The target was the thiamine biosynthesis protein ThiS from Eubacteriales.

Target sequence: MRATVNGVPVELPEVTPLLAFLAERKLDPAVIVIEYNGQILHRDRWPDTCISDGDTLEILSFVGGG

Starting minibinder sequence: SDEEIVEFLKEQIQPLLKIAKKNGLLKKASFEVSSSMSAKAKRRILRKMFRILIRFLLEEVEDEEDRKELREIKRMVEERLNQ

Predicted complex (target, then binder):
């Protein structure tokens, strides 16, 4: 299935848990904010969220790299 | 100009990160945009960062003093970007 992450199309397994996606990309939950299909996705919802076909994710990362 | 908007947005994102850190919502209080990007591209990214971050904070922050500051920053940025 295909989703859009930060404006870039990505191909993902048909069932892609959000936490697995974040772990694959080594994104630290403590320094990111996610907007999921136009709404803020609060951290207590992340364990129950799977990325589906046509989803749009905007992920902000504040890792202090500069 | 795009360069002026970029600097303005950078200035307004800093207090948002400070509030996020103060309220335990984000561990870090900094960000970076690539120096090789055009001002137009930087403006687009920073506007998106601001939009998402301000919305996140207004949904999560309970402290009324901090909420008042968030609303003021939101108003200032929206006025500037709607020019």
């Amino acid at each position: 299935m295909r989703a859009t992450v930060n404006g870039v199309p990505v191909e993902l397994p048909e069932v892609t848990p959000l936490l697995a996606f974040l772990a694959e990309r080594k994104l630290d939950p403590a320094v990111i904010v996610i907007e999921y299909n136009g709404q803020i996705l609060h951290r207590d919802r992340w364990p129950d969220t799977c990325i589906s076909d046509g989803d749009t994710l905007e992920i902000l990362s504040f890792v202090g790299g500069g | 100009s795009d360069e002026e908007i970029v600097e303005f947005l950078k200035e307004q994102i800093q207090p948002l990160l400070k509030i996020a850190k103060k309220n335990g919502l984000l561990k870090k209080a900094s960000f970076e945009v690539s120096s090789s990007m055009s001002a137009k591209a930087k403006r687009r990214i920073l506007r998106k960062m601001f939009r998402i971050l301000i919305r996140f904070l207004l949904e999560e922050v309970e402290d009324e003093e901090d909420r008042k500051e968030l609303r003021e920053i939101k108003r200032m940025v929206e006025e500037r970007l709607n020019q």

All structures were modelled, so every effect on binding is a prediction rather than a measurement.

Introducing L26F and F56V into the binder was predicted to weaken binding greatly relative to the starting design. The binder's loop residue Leu26 had rested against target Val31, Val33 and Phe62, and Phe56 in helix 2 against target Val33 and Ile40. The mutant could not be placed reliably. Enlarging one side chain while shrinking the other may have spoiled the fit to this hydrophobic surface.

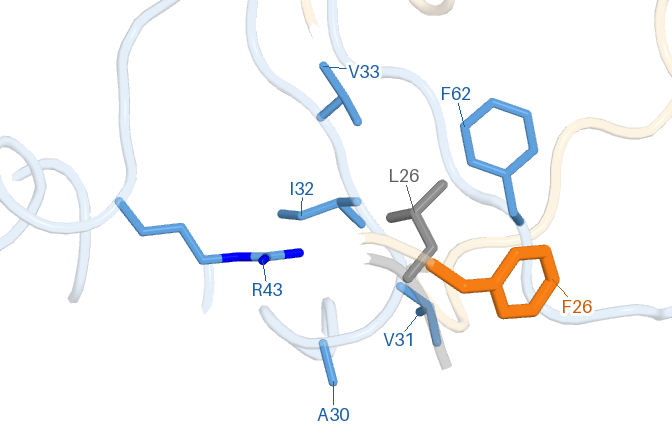
L26F overlaid on the earlier pose near target Val31, Val33 and Phe62, with the old side chain gray, the new one orange and target residues blue. Throughout, dashed lines are the polar contacts of just the one model drawn; the text counts only contacts that most of the models share.

In the model, K28E with L53V appeared to leave the binder worse at binding than the current lead, still the starting design. Lys28 in the loop had touched target Val31 and Val63, while Leu53 in helix 2 had met target Phe62. No dependable complex emerged, and the charge reversal, the shorter reach of valine, or both could have been responsible.

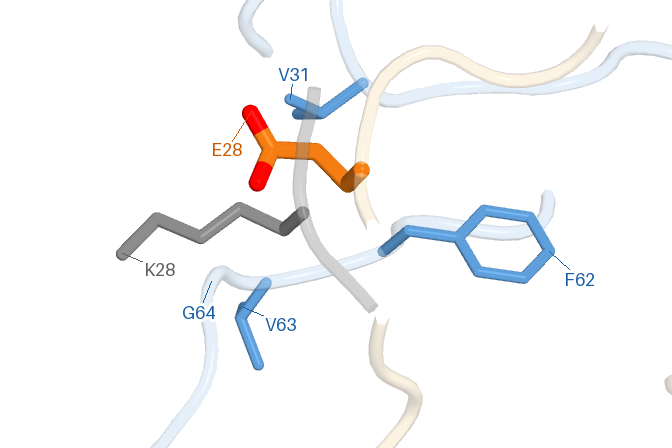
K28E beside target Val31, Phe62 and Val63.

Carrying L53W and F56I, the binder was severely impaired in predicted binding relative to the current lead. The original side chains had covered target Phe62, Val33 and Ile40. The mutant's position was uncertain, but bulky tryptophan may have crowded this patch, and isoleucine may have replaced the broad phenyl ring poorly.

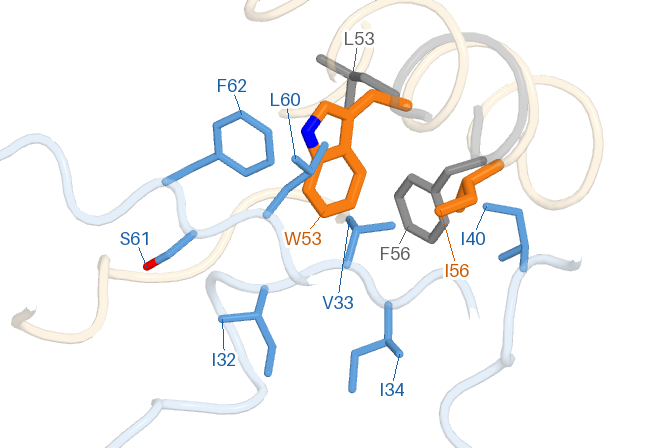
L53W and F56I overlaid on the earlier pose near target Val33, Ile40 and Phe62.

Comparing E59H and E60H with the current lead gave the lead a large advantage in computed binding. Both helix 2 glutamates had hydrogen-bonded to target His42, and Glu59 had also lain against target Ile40. No convincing bound arrangement was found, perhaps because mostly neutral histidines partnered His42 less well than carboxylates did.

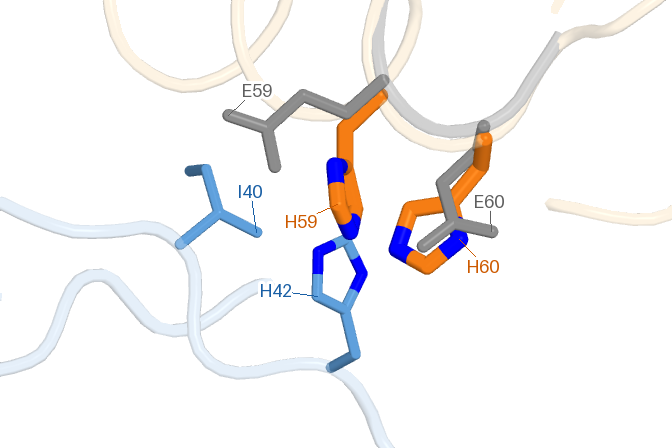
E59H and E60H overlaid on the earlier pose near target Ile40 and His42.

Given L25F alone, the binder was expected to bind far worse than the current lead. Leu25 in the loop had hydrogen-bonded to target Arg43 through its backbone, which phenylalanine could also do, so that contact did not explain the loss. The ring may have disturbed the loop's shape, although the mutant complex was too uncertain to show this.

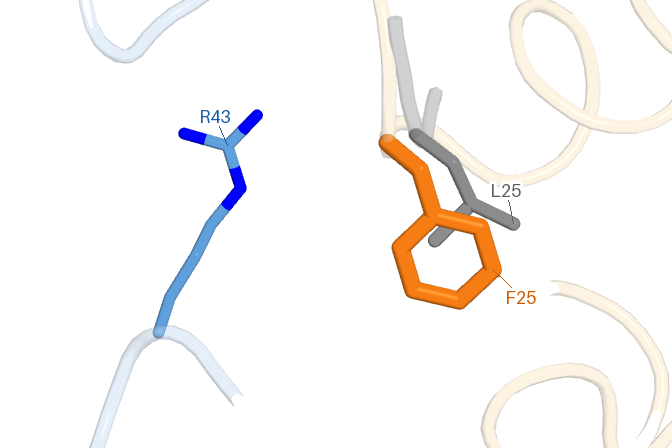
L25F beside target Arg43.

Introducing K21A and S30T was predicted to improve binding, and this mutant became the current lead. Ser30 in the binder's loop had only grazed target Phe62, Val63 and Gly64, whereas Thr30 formed a backbone-to-backbone hydrogen bond with Val63. Threonine's branched side chain favors an extended backbone, which may have encouraged the pairing. Position 21 in helix 1 made no lasting target contact before or after, but its contribution could not be excluded.

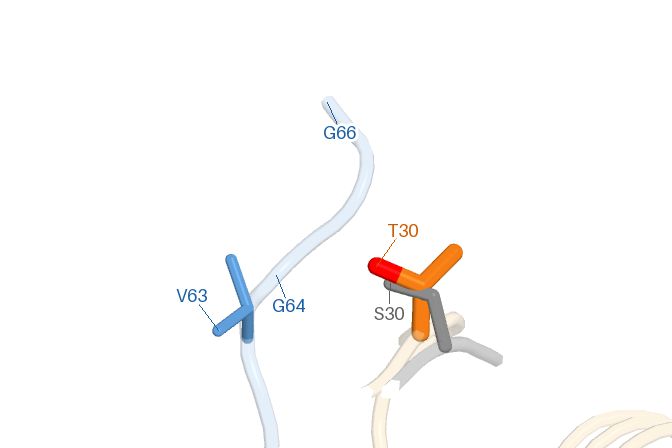
S30T beside target Val63, Gly64 and Gly66.

In the model, E59D with E60R appeared to leave the binder much worse at binding than the current lead. There, binder Glu59 had leaned on target Ile40, and Glu60 had hydrogen-bonded to target His42. The new contacts could not be established. Aspartate may have been too short, while arginine put a long, positive side chain in place of a hydrogen-bond acceptor.

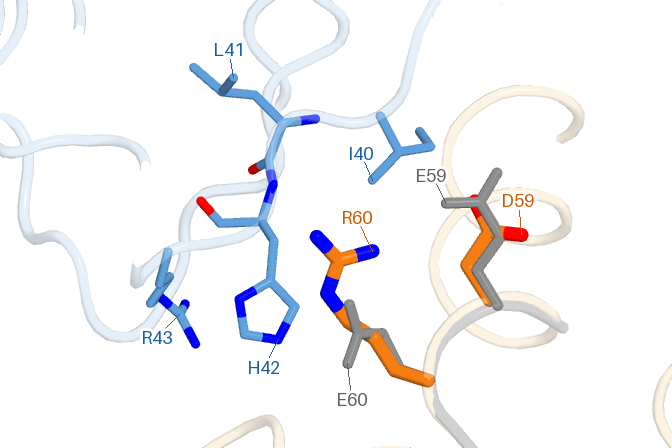
E59D and E60R overlaid on the earlier pose near target Ile40, His42 and Arg43.

Carrying F56Y and E59H, the binder fell far behind the current lead in predicted binding. Both original residues had touched target Ile40, and Phe56 had also met target Val33. The mutant had no reliable placement. Burying a tyrosine hydroxyl against nonpolar residues may have been costly, though losing the glutamate could equally have mattered.

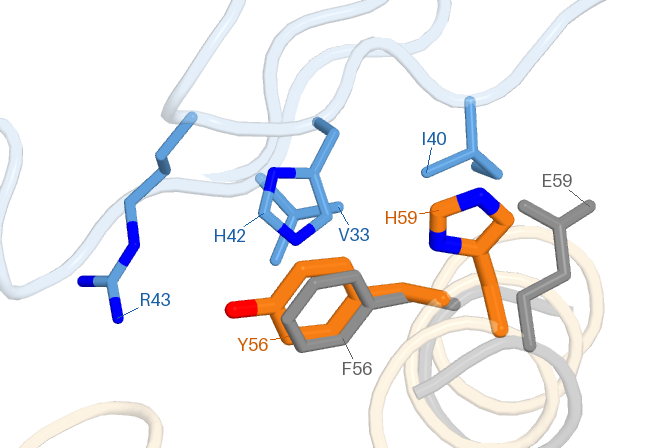
F56Y and E59H beside target Val33, Ile40 and His42.

Set against the current lead, I5T with K27A held a large advantage in computed binding, and both changes were carried forward. Ala27 in the loop kept the backbone hydrogen bond and packing with target Ala30, but gave up lysine's salt bridge to target Asp28 and its contact with Val31. Binder Ala29 now touched Val31, while binder Lys48 stopped packing against target Glu58. A smaller residue may have let the loop settle better. However, position 5 in helix 1, though without steady target contact in either form, might have contributed indirectly.

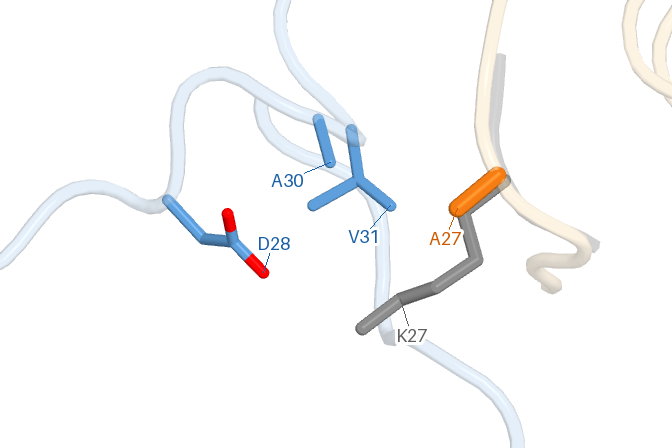
K27A beside target Asp28, Ala30 and Val31.

Given R51Q and E60S, the binder was expected to bind about as well as the current lead, which was retained. In helix 2, Gln51 lost arginine's salt bridge to target Glu35, and Ser60 only brushed target His42 where glutamate had hydrogen-bonded. Binder Glu59 also ceased to pack against His42. These interactions therefore seemed dispensable, at least in this combination.

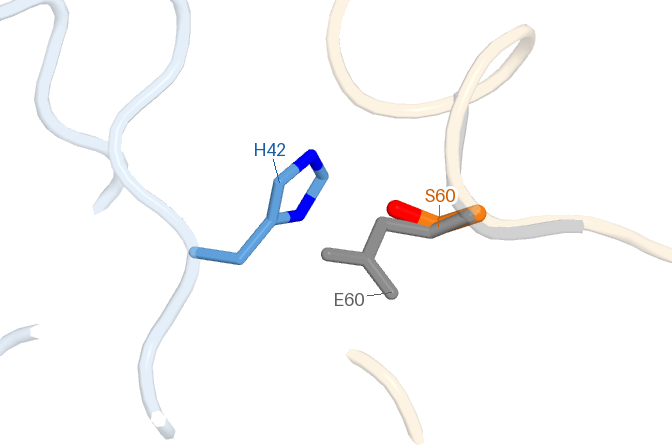
E60S beside target His42.

Introducing L25Q and L26M into the current lead was predicted to weaken binding sharply. Binder Leu25 had supplied the backbone bond to target Arg43, and Leu26 had nestled among target Val31, Val33 and Phe62. With no trustworthy complex to inspect, one possible reading was that polar glutamine and flexible methionine held the loop less firmly than the leucines.

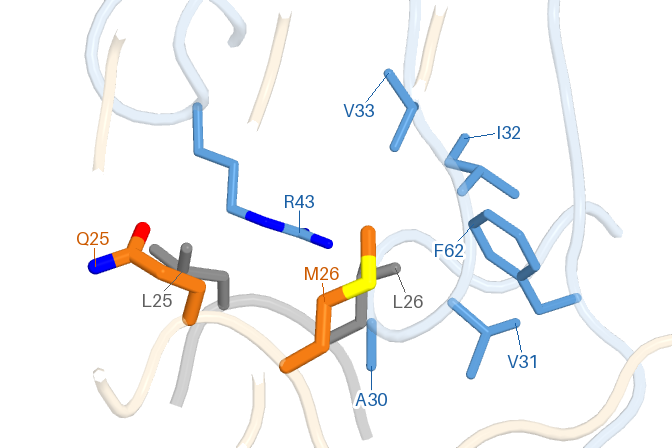
L25Q and L26M near target Val31, Val33, Arg43 and Phe62.

In the model, L53A with R55M appeared to leave the binder far worse at binding than the current lead. Binder Arg55 had formed a salt bridge with target Glu35, hydrogen-bonded to Gln39 and the Gly38 backbone, and lain along Ile40. Methionine could not reproduce that polar network, and alanine at position 53 probably fell short of target Phe62. The mutant's binding mode was unresolved, and either loss might have dominated.

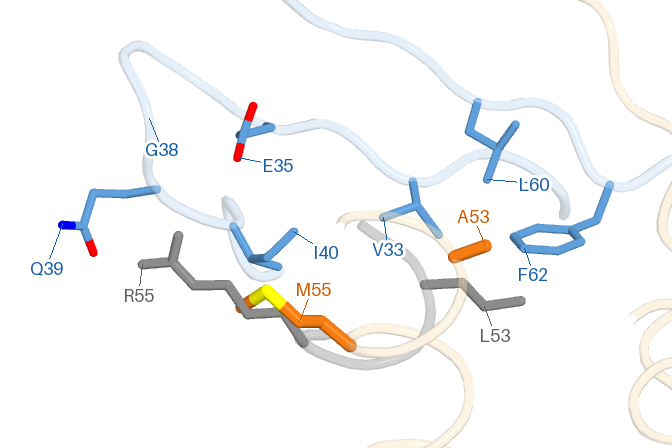
L53A and R55M near target Glu35, Gly38, Gln39, Ile40 and Phe62.

Carrying L17G and L25Q, the binder was heavily impaired in predicted binding beside the current lead. Leu17 in helix 1 had touched target Phe62, and the Leu25 backbone had engaged target Arg43. No clear pose was obtained. Glycine may have removed packing and loosened the helix, though L25Q had already featured in another large loss.

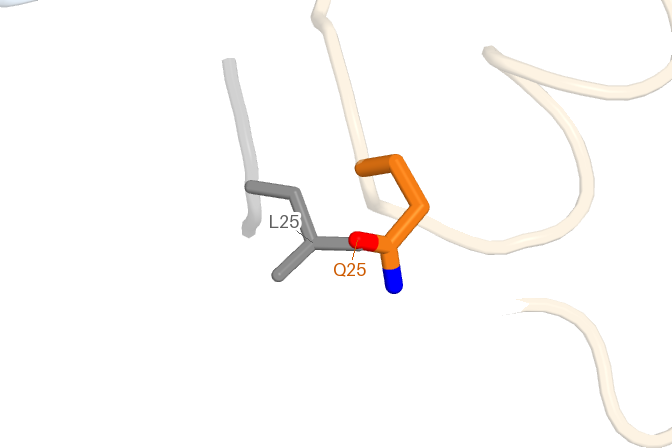
L25Q, with no target residue close enough to be drawn.

The comparison of L17M and L53F with the current lead ended in a near tie in computed binding, and neither change was kept. Both new side chains still met target Phe62, and Phe53 also reached target Val33. Meanwhile, binder Ala29 lost contact with target Val31, and binder Met49 with target Phe62. The patch apparently accepted these hydrophobic replacements by trading some contacts for others.

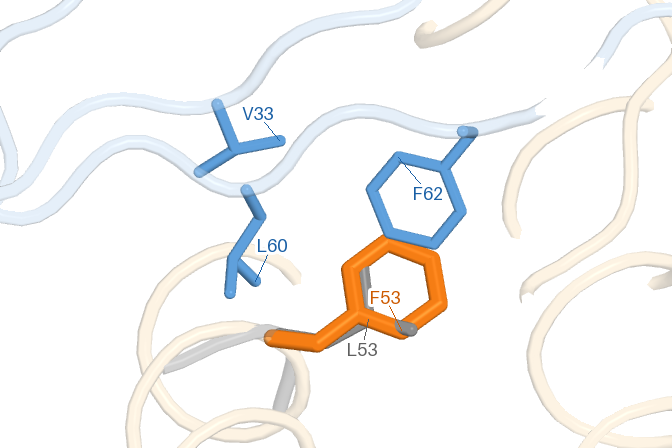
L53F beside target Val33, Leu60 and Phe62.

Given A27D and E59Y, the binder was expected to bind much less well than the current lead. Binder Ala27 had sat against target Ala30, while Glu59 had touched target Ile40 and hydrogen-bonded to His42. The mutant could not be positioned with confidence. Aspartate may have been repelled by target Asp28, and tyrosine may have fitted poorly beside His42.

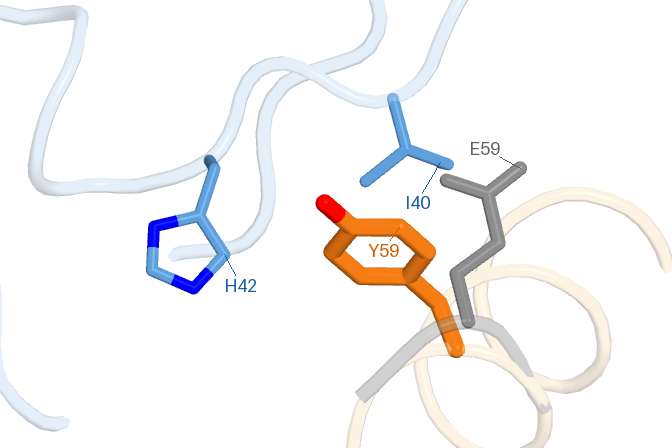
E59Y beside target Ile40 and His42.

Introducing L70I was predicted to improve binding over the current lead, and the change was kept. Neither leucine nor isoleucine at this position in the binder's helix 3 made steady contact with the target, so contacts at this site did not explain the gain. An adjustment of the binder's internal packing was one possibility.

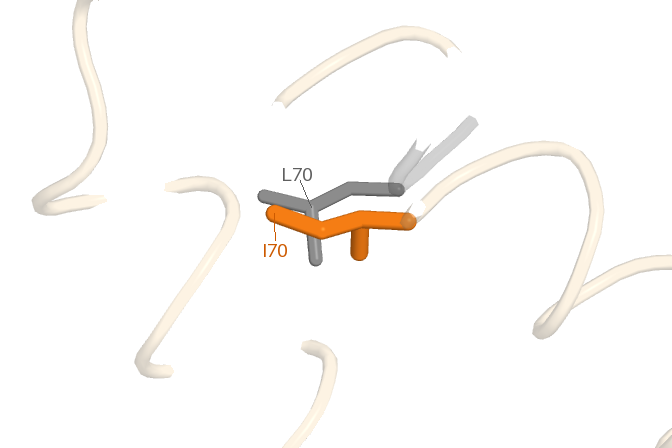
L70I, with no target residue close enough to be drawn.

The best design overall combined I5T, K21A, K27A, S30T and L70I. It had a confidently modelled interface and was predicted to bind far better than the starting design.

Final sequence: SDEETVEFLKEQIQPLLKIAAKNGLLAKATFEVSSSMSAKAKRRILRKMFRILIRFLLEEVEDEEDRKEIREIKRMVEERLNQ

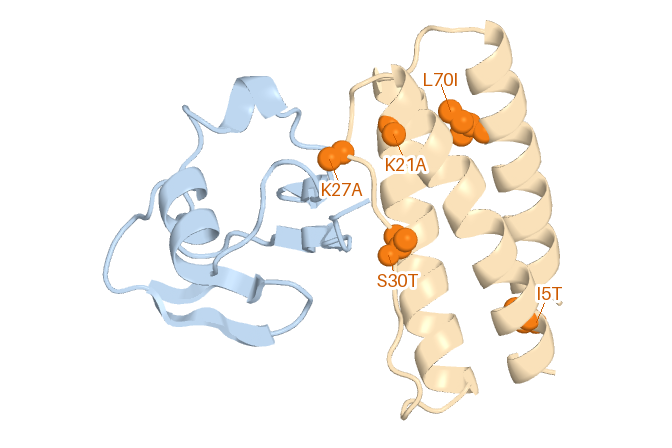
The whole final complex, with the target pale blue, the binder pale orange and side chains that differ from the start as orange spheres.

Taken together, the predictions favored a binder that covered the target's Val31, Val33, Ile40, Leu60 and Phe62 with hydrophobic side chains. Binder Leu17, Leu26, Phe31, Met49, Ile52, Leu53 and Phe56 supplied this cover, with methionine at 17 and phenylalanine at 53 tolerated together. Around it, the favored designs kept binder Arg55 facing target Glu35 and Gly38, and binder Glu59 beside target Ile40 and His42, whereas binder Arg51 and Glu60 could be exchanged together for neutral polar residues.

In the binder's loop, the predictions favored Leu25, a small Ala27 and a branched Thr30, whose backbones bonded to target Arg43, Ala30 and Val63, respectively. Away from the interface they favored Ile70, with Thr5 and Ala21 carried alongside the loop changes. They argued directly against phenylalanine at 25. Less certainly, because the changes came in pairs, they disfavored glutamine at 25, replacing Leu26, Arg55, Phe56 or Glu59, shrinking Leu17 or Leu53, tryptophan at 53, and acidic residues at 27 or 28.